The target is a DUF192 domain-containing protein from Ahrensia, possibly a single domain of it: MKIFISLLMFFFAAACGNAQEPMRLDVHAEKLTVYDQAEMLGQFDIEIAHTEAQRSAGLMHRVDLPESSGMLFVFDGEAQRFFWMQNTPTPLDIIYADAKGVIVHIARDTTPFSTTPIPSRAPAQYAFEIHAGFSQKLGINVGQTLKHPVIGVAQ

The starting binder is a nanobody (VHH) of 125 residues: QVQLVESGGGSVQAGGSLRLSCAASGQTSSIVFMGWFRQAPGKEREGVAALSTKSGSTYYADSVKGRFTVSLDNAKNTVYLQMNSLKPEDTALYYCAAIEPGGRYIRIFDDPDYWGQGTQVTVSA

Here is the predicted structure of the unmutated complex.
């Protein structure tokens, strides 16, 4: 008679600070469009972060962002901006735009969870976040224009 | 919490140099940016220079770019502002500031989490 002693190992997965409820905002009725002069490069369904609390939450903990969707961050004015990927599991392209919606810098293929600051490299009033790789796929570059009814409105 | 103590202020003639120091103490491991602001008489407080304590990247106001250098001594938790080619317009109360992590973006020159008491810099013509 062989007695098998099963060693029951309890793994405590210390997931402290890992899971918070992600913020989900209403998808705006109007799409955001990217233009190279008169040429439309692409359109996105957007959630818009207007308040400090909404901008601070952003896409943290989001794993359900659709491929043709993004988040537009709206600031009160132009300043150099410093985003990062804290608590952000989805790889993103971060598109920075001035008060007129003109793209001033693109941070492509950001690293999930990185706390390395990602500067706008120029004054920006908007940050637009989409899935990593989509800015390159669509040919989105500095000097092109983000268009949406909220862009260019006095804050 | 975090305490910031500035030193190195003083009076200097135009064209001269000063080095400001800001020693951080307390729970400093959470700080991700340190920097300098200034407030001239009758003016609003403005950002001057900052650096990331993680990457070492530095950021400057246009008015001081090329003349001022911000640096960090991690072992001492001390940030420095080397001010060269000083002008009368640089006369101000200089404040050290620090930022903790939070959210998706960092407010380097808008709303720091901690402030020092300030150190006076006076540049005579």

The site combines an aromatic loop, target Phe82, Phe83 and Trp84, with a helix carrying target Glu52, Arg55 and Ser56. The nanobody reaches both through CDR3, with CDR1 and CDR2 alongside. All structures and binding effects here are computed predictions, not experimental findings. Numbering is sequential along each chain, and mutations are always in the binder.

## Variant 1: S52D, K54R, G102Q

Three peripheral residues change. In CDR2, Ser52 grazes target Pro117 and Lys54 grazes target Thr115, while Gly102 in CDR3 brushes target Trp84 and Gln86.

The variant outperforms the start in silico and becomes the running best. Arg54 hydrogen-bonds to both backbone and side chain of target Thr115, while binder Asp52 and Gln102 stay marginal. Arginine's reach and multiple donors plausibly explain the gain, though no mutation is isolated.

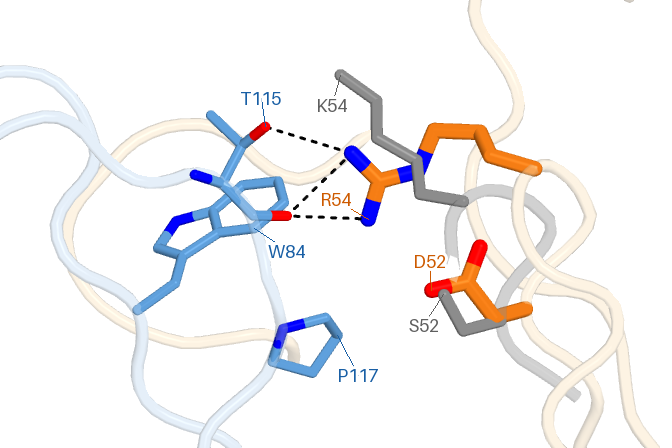
K54R and S52D near target Thr115 and Pro117, with old side chains gray, new ones orange and target residues blue. Throughout, dashed lines are the polar contacts of just the one model drawn; some don't hold up in repeat predictions, and the text doesn't count them.

## Variant 2: F109W

Phe109 in CDR3 rests against target Gln80 and Phe82. Enlarging it is predicted to be harmless but no improvement, so the running best stands. Tryptophan only skims Phe82, and binder Asp110 loses its salt bridge to target Arg81. The larger ring apparently finds nothing extra to cover.

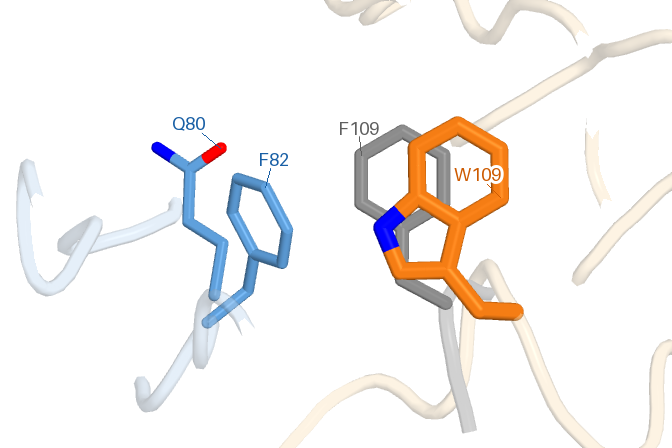
F109W beside target Gln80 and Phe82.

## Variant 3: G103L, R104L

In CDR3, the Gly103 backbone hydrogen-bonds to target Trp84 and Gln86. Arg104 hydrogen-bonds to target Ser56, Trp84 and Thr88, lies against Met60 and Phe83, and forms a salt bridge with Glu129.

The double leucine is far less likely to bind, by the model, and cannot be placed reliably. Leucine lacks arginine's charge and side-chain donors, and may crowd the backbone at 103. Either could be responsible.

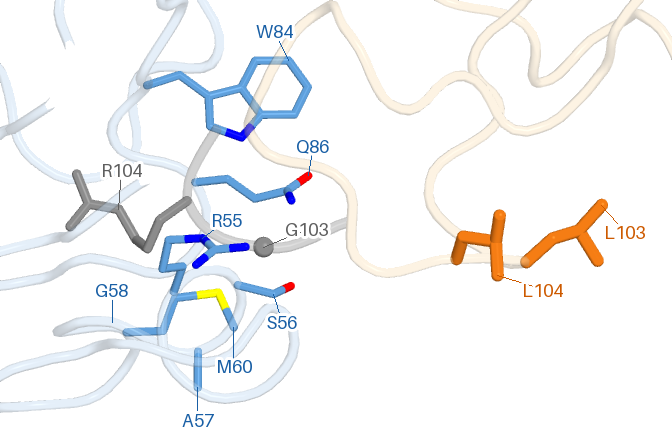
G103L and R104L overlaid on the earlier pose, near target Ser56, Met60 and Trp84.

## Variant 4: Y105V, I108L

Binder Tyr105 hydrogen-bonds to target Arg55 and packs against it, Phe75 and Phe83. Binder Ile108 touches target Phe82.

Together the mutations are expected neither to help nor to hurt, and are not kept. Valine retains the packing partners without the hydrogen bond, and leucine still meets Phe82. Both changes could be neutral, or they could cancel.

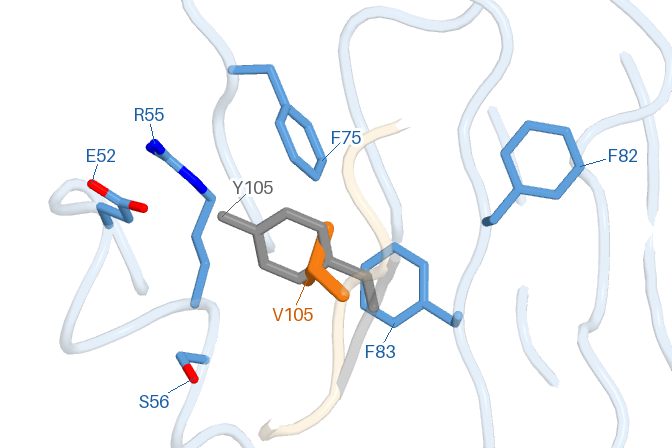
Y105V among target Arg55, Phe75 and Phe83.

## Variant 5: R104H, Y105L, I106H

Arg104 reaches target Glu129, and Tyr105 sits against target Arg55. Ile106 pairs its backbone with target Phe82 and contacts Trp84 and Pro117.

Replacing all three is predicted to be very harmful, and no dependable pose emerges. Histidine, shorter and mostly neutral, probably substitutes poorly for both arginine's charge and isoleucine's nonpolar surface.

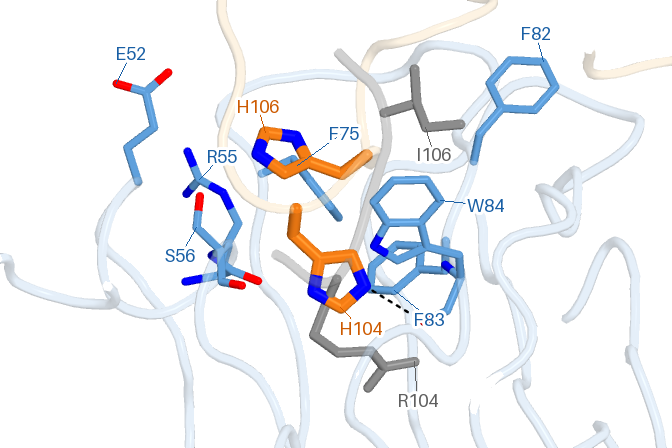
R104H and I106H near target Ser56, Phe82 and Trp84.

## Variant 6: F33W, Y105S, R107P

Phe33 in CDR1 leans on target Pro117, Tyr105 covers target Phe75 and Phe83, and Arg107 forms a salt bridge with target Glu52.

This variant underperforms badly in silico, leaving its placement uncertain. Serine offers little packing surface and proline removes a charge while constraining the loop, but the bulkier tryptophan may also contribute.

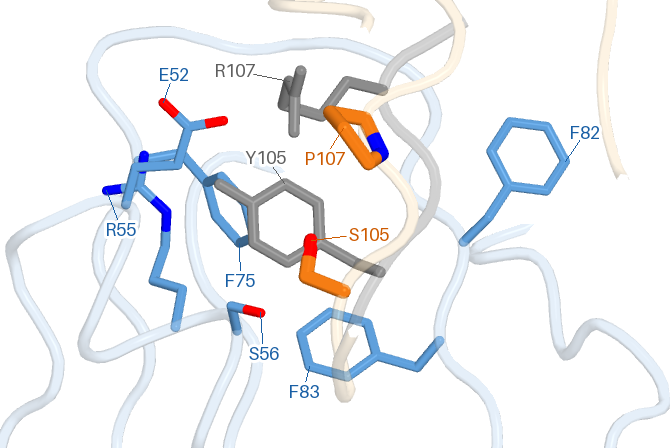
Y105S and R107P near target Glu52, Arg55 and Phe75.

## Variant 7: Y59A, G103F, D111L

Tyr59 in CDR2 contacts target Phe82, Gly103 bonds to target Trp84 and Gln86, and Asp111 lies near the like-charged target Glu52.

The set is expected to hurt severely, and the complex is poorly defined. Any relief of repulsion seems outweighed by losing an aromatic contact or forcing a ring into glycine's place.

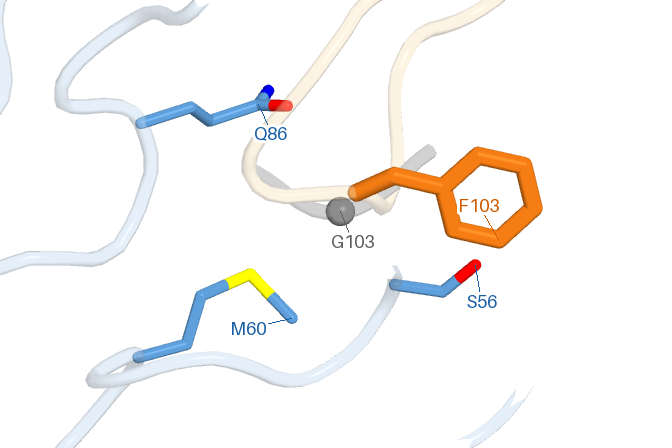
G103F near target Ser56, Met60 and Gln86.

## Variant 8: V32L, Y59R, Q102L

Val32 in CDR1 lightly touches target Trp84, Gln102 skims target Ser56 and Gln86, and Tyr59 packs against target Phe82.

By the model, binding becomes much less likely, with no trustworthy pose. Losing the tyrosine ring is a reasonable suspect, since it makes the firmest contact of the three.

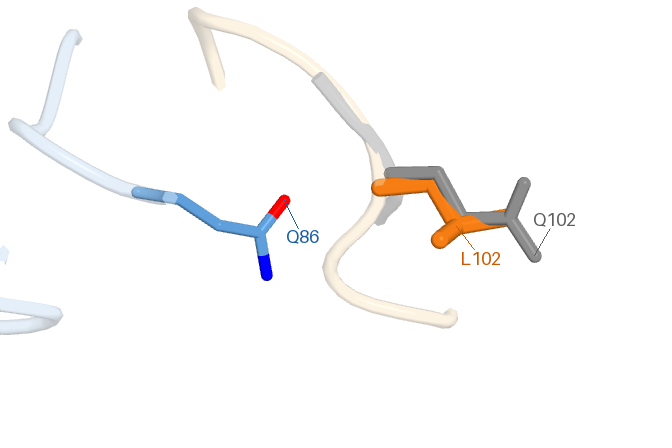
Q102L beside target Gln86.

## Variant 9: Y105V

The tyrosine against target Arg55, Phe75 and Phe83 now changes alone. The mutation is predicted to be helpful and joins the running best.

Valine keeps all three partners, so the hydrogen bond to Arg55 looks dispensable, although the contacts do not explain the gain. Comparison with variant 4 suggests that I108L offsets the benefit there.

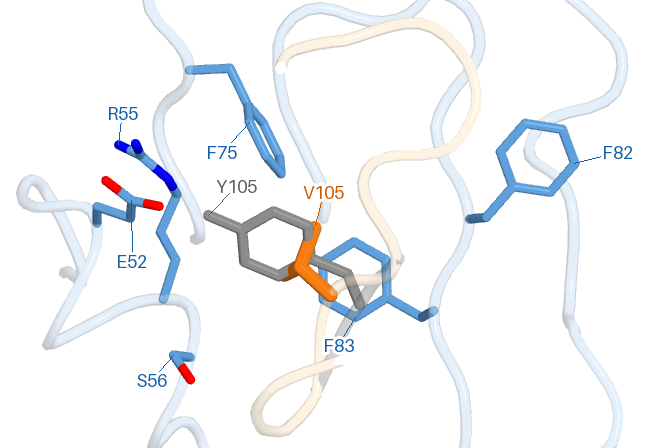
Y105V with target Arg55, Phe75 and Phe83.

## Variant 10: I99L, F109W, D110E

Within CDR3, Ile99 has no consistent target contact, Phe109 touches target Phe82, and Asp110 pairs with target Arg81.

The combination outperforms the running best in silico, and all three mutations carry forward. None of the new side chains holds a steady contact, but binder Val32, Phe33 and Tyr59 gain packing against target Pro117, Phe82 and Gln80, respectively. The effect may be indirect, through how the loops settle.

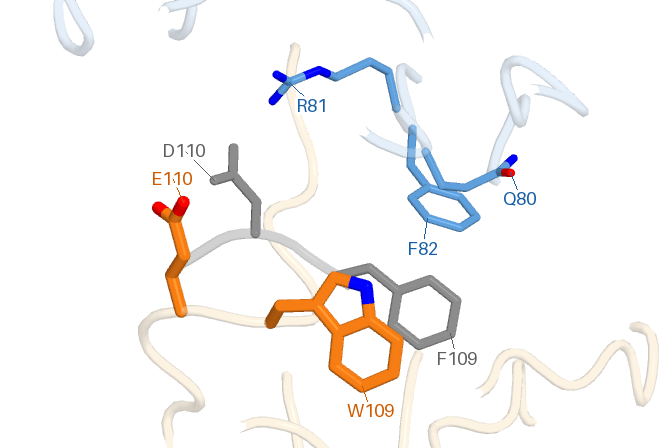
F109W and D110E near target Gln80, Arg81 and Phe82.

## Variant 11: G103L, I108Y

Gly103 lies along target Trp84 and Gln86, and Ile108 against target Phe82. Adding bulk at both is predicted to be strongly harmful, and no clear pose results. Every replacement of Gly103 has fared this way, suggesting little room there, though each comes with other mutations.

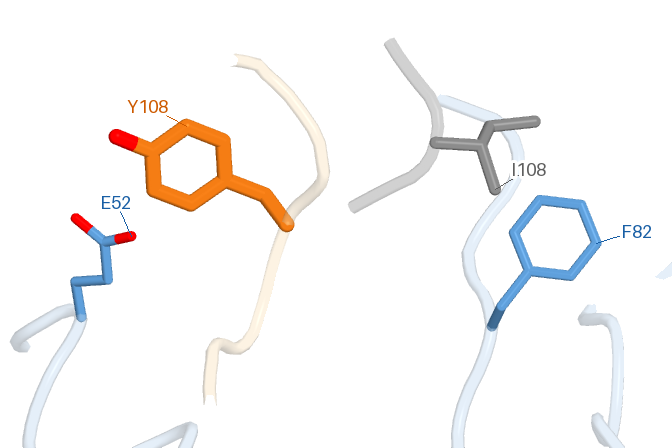
I108Y overlaid on the earlier pose, near target Glu52 and Phe82.

## Variant 12: S30G, V105R

Ser30 in CDR1 makes no lasting contact, while Val105 sits against target Arg55, Phe75 and Phe83. The variant is more likely to bind, by the model, and becomes the running best.

Arg105 preserves that packing, adds target Ser56 and forms a salt bridge with target Glu52, despite the nearby positive charges of target Arg55 and Arg81. Binder Glu110 also now pairs with Arg81. Arginine's aliphatic stem probably does valine's job while its tip reaches the acid. Gly30 makes no steady contact, but could contribute indirectly.

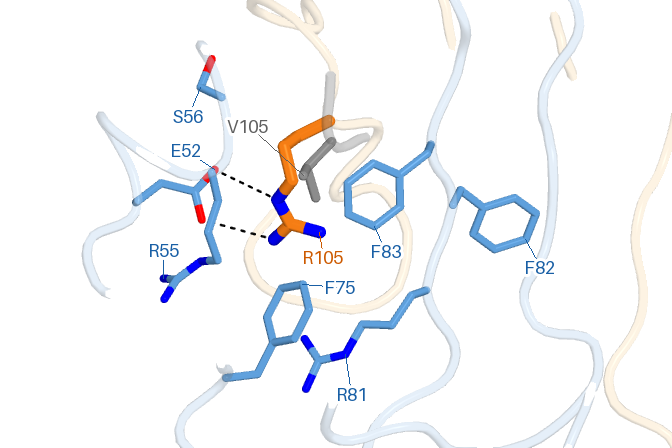
V105R among target Glu52, Arg55, Phe75 and Phe83.

## Variant 13: R107G

Binder Arg107 now rests against target Glu52 without a salt bridge. Removing its side chain is expected to hurt greatly, and leaves no reliable pose. That modest contact hardly explains the loss, so glycine may also loosen CDR3.

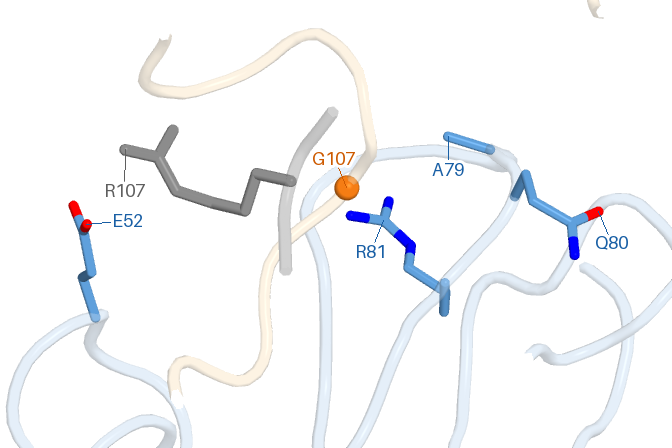
R107G near target Glu52 and Arg81.

## Variant 14: R54Y, I106F, R107N

Arg54 bonds to target Thr115, Ile106 fits among target Phe82, Trp84 and Pro117, and Arg107 touches target Glu52.

In silico the variant underperforms by a wide margin, with no settled placement. Losing Arg107 might suffice, given variant 13, though the two new rings may also fit poorly.

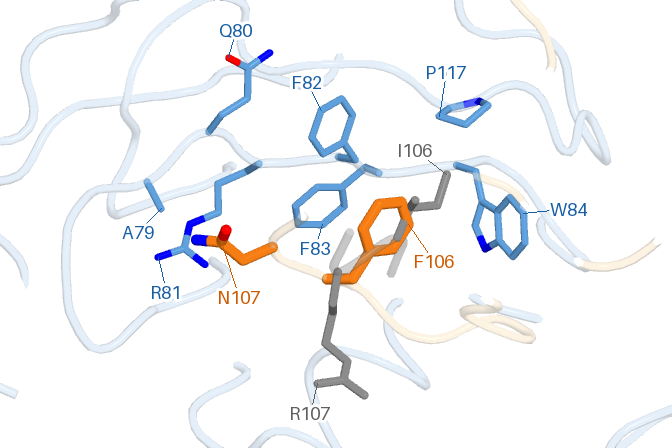
I106F and R107N near target Phe82, Trp84 and Pro117.

## Variant 15: F33Y, I108G, W109F

In the running best, Phe33 contacts target Trp84 and Pro117, Ile108 meets target Phe82, and Trp109 now lies against target Gln80 and Phe82.

These mutations make binding far less likely, by the model, and the pose is uncertain. Stripping nonpolar cover from Phe82, particularly through the glycine, is a plausible cause.

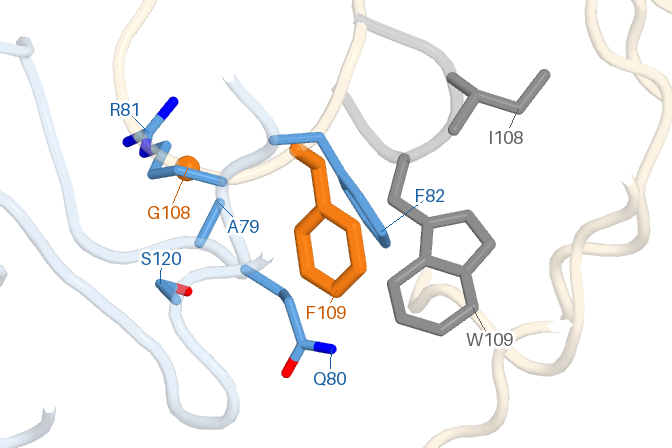
I108G and W109F overlaid on the earlier pose, near target Gln80 and Phe82.

## Variant 16: E110L

Binder Glu110 packs against target Arg81 and forms a salt bridge with it. Leucine is predicted to be very harmful, giving no dependable complex. As this mutation stands alone, the carboxylate probably matters, perhaps by balancing Arg81 so close to binder Arg105.

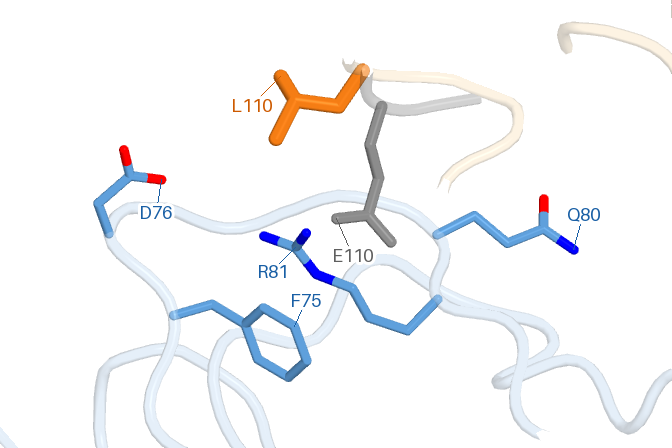
E110L near target Gln80 and Arg81.

## Variant 17: Y59W, P101A, R104K

Tyr59 touches target Phe82 and Pro117, Pro101 rests on target Trp84, and Arg104 links target Trp84, Thr88 and Glu129.

The trio is expected to hurt substantially, and its pose is unresolved. Lysine keeps the charge but probably cannot reproduce arginine's spread of hydrogen bonds. The other mutations may disturb packing too.

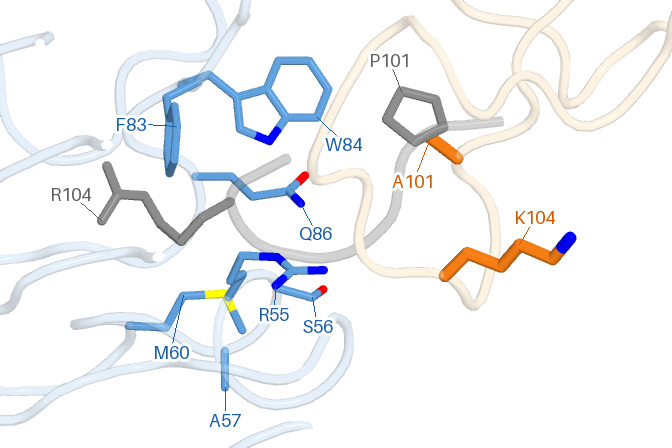
R104K and P101A overlaid on the earlier pose, near target Met60 and Trp84.

## Variant 18: R54E, Y59R, R107K

Arg54 donates hydrogen bonds to target Thr115, Tyr59 covers target Phe82 and Pro117, and Arg107 meets target Glu52.

This variant heavily underperforms the running best in silico and lacks a convincing pose. Glutamate cannot donate to a backbone carbonyl, which may matter, but the three effects are inseparable.

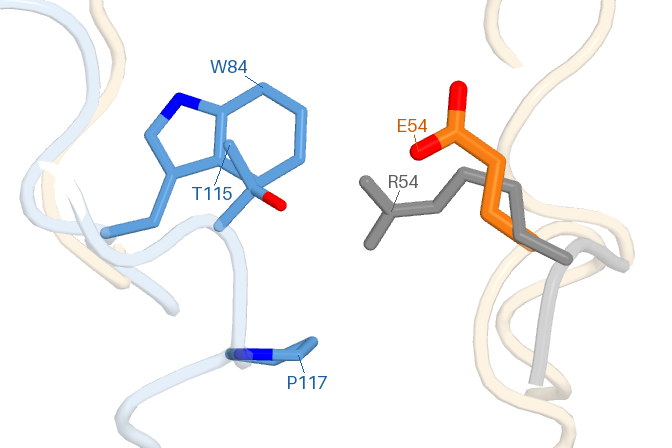
R54E overlaid on the earlier pose, near target Thr115 and Pro117.

## The design and its interface

The overall best is variant 12, which carries S30G, S52D, K54R, I99L, G102Q, Y105R, F109W and D110E. By the model, it is far more likely to bind than the start, and its interface is confidently predicted.

Its sequence is: QVQLVESGGGSVQAGGSLRLSCAASGQTSGIVFMGWFRQAPGKEREGVAALDTRSGSTYYADSVKGRFTVSLDNAKNTVYLQMNSLKPEDTALYYCAALEPQGRRIRIWEDPDYWGQGTQVTVSA

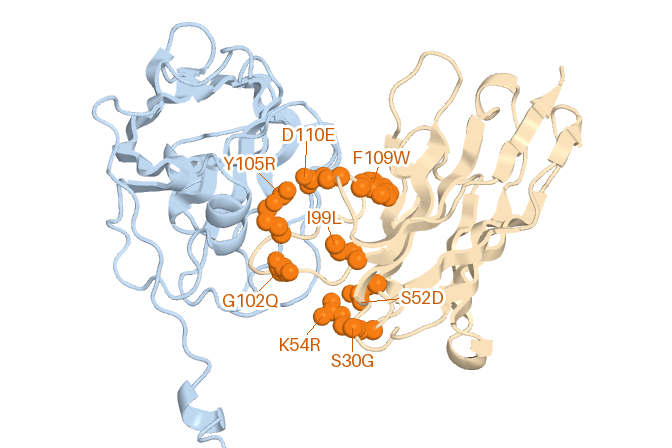
The final complex, with the target pale blue, the binder pale orange and side chains that differ from the start as orange spheres.

The predictions favor a CDR3 whose backbone hydrogen-bonds along the target's aromatic loop, with glycine at 103, isoleucine at 106 and arginine at 104 reaching target Glu129. Binder Phe33, Tyr59, Pro101, Ile108 and Trp109 supply nonpolar cover around target Phe82, Trp84 and Pro117.

Around that core, they favor long, charged side chains: arginine at 54 for target Thr115, arginines at 105 and 107 by target Glu52, and glutamate at 110 for target Arg81. Position 105 accepts varied residues that keep its packing against target Phe75 and Phe83.

The clearest things to avoid are glycine at 107 and leucine at 110, each predicted to be very harmful alone. Bulk at 103 and replacement of Tyr59, Arg104 or Ile106 also look unfavorable, though that evidence comes only from combined mutations.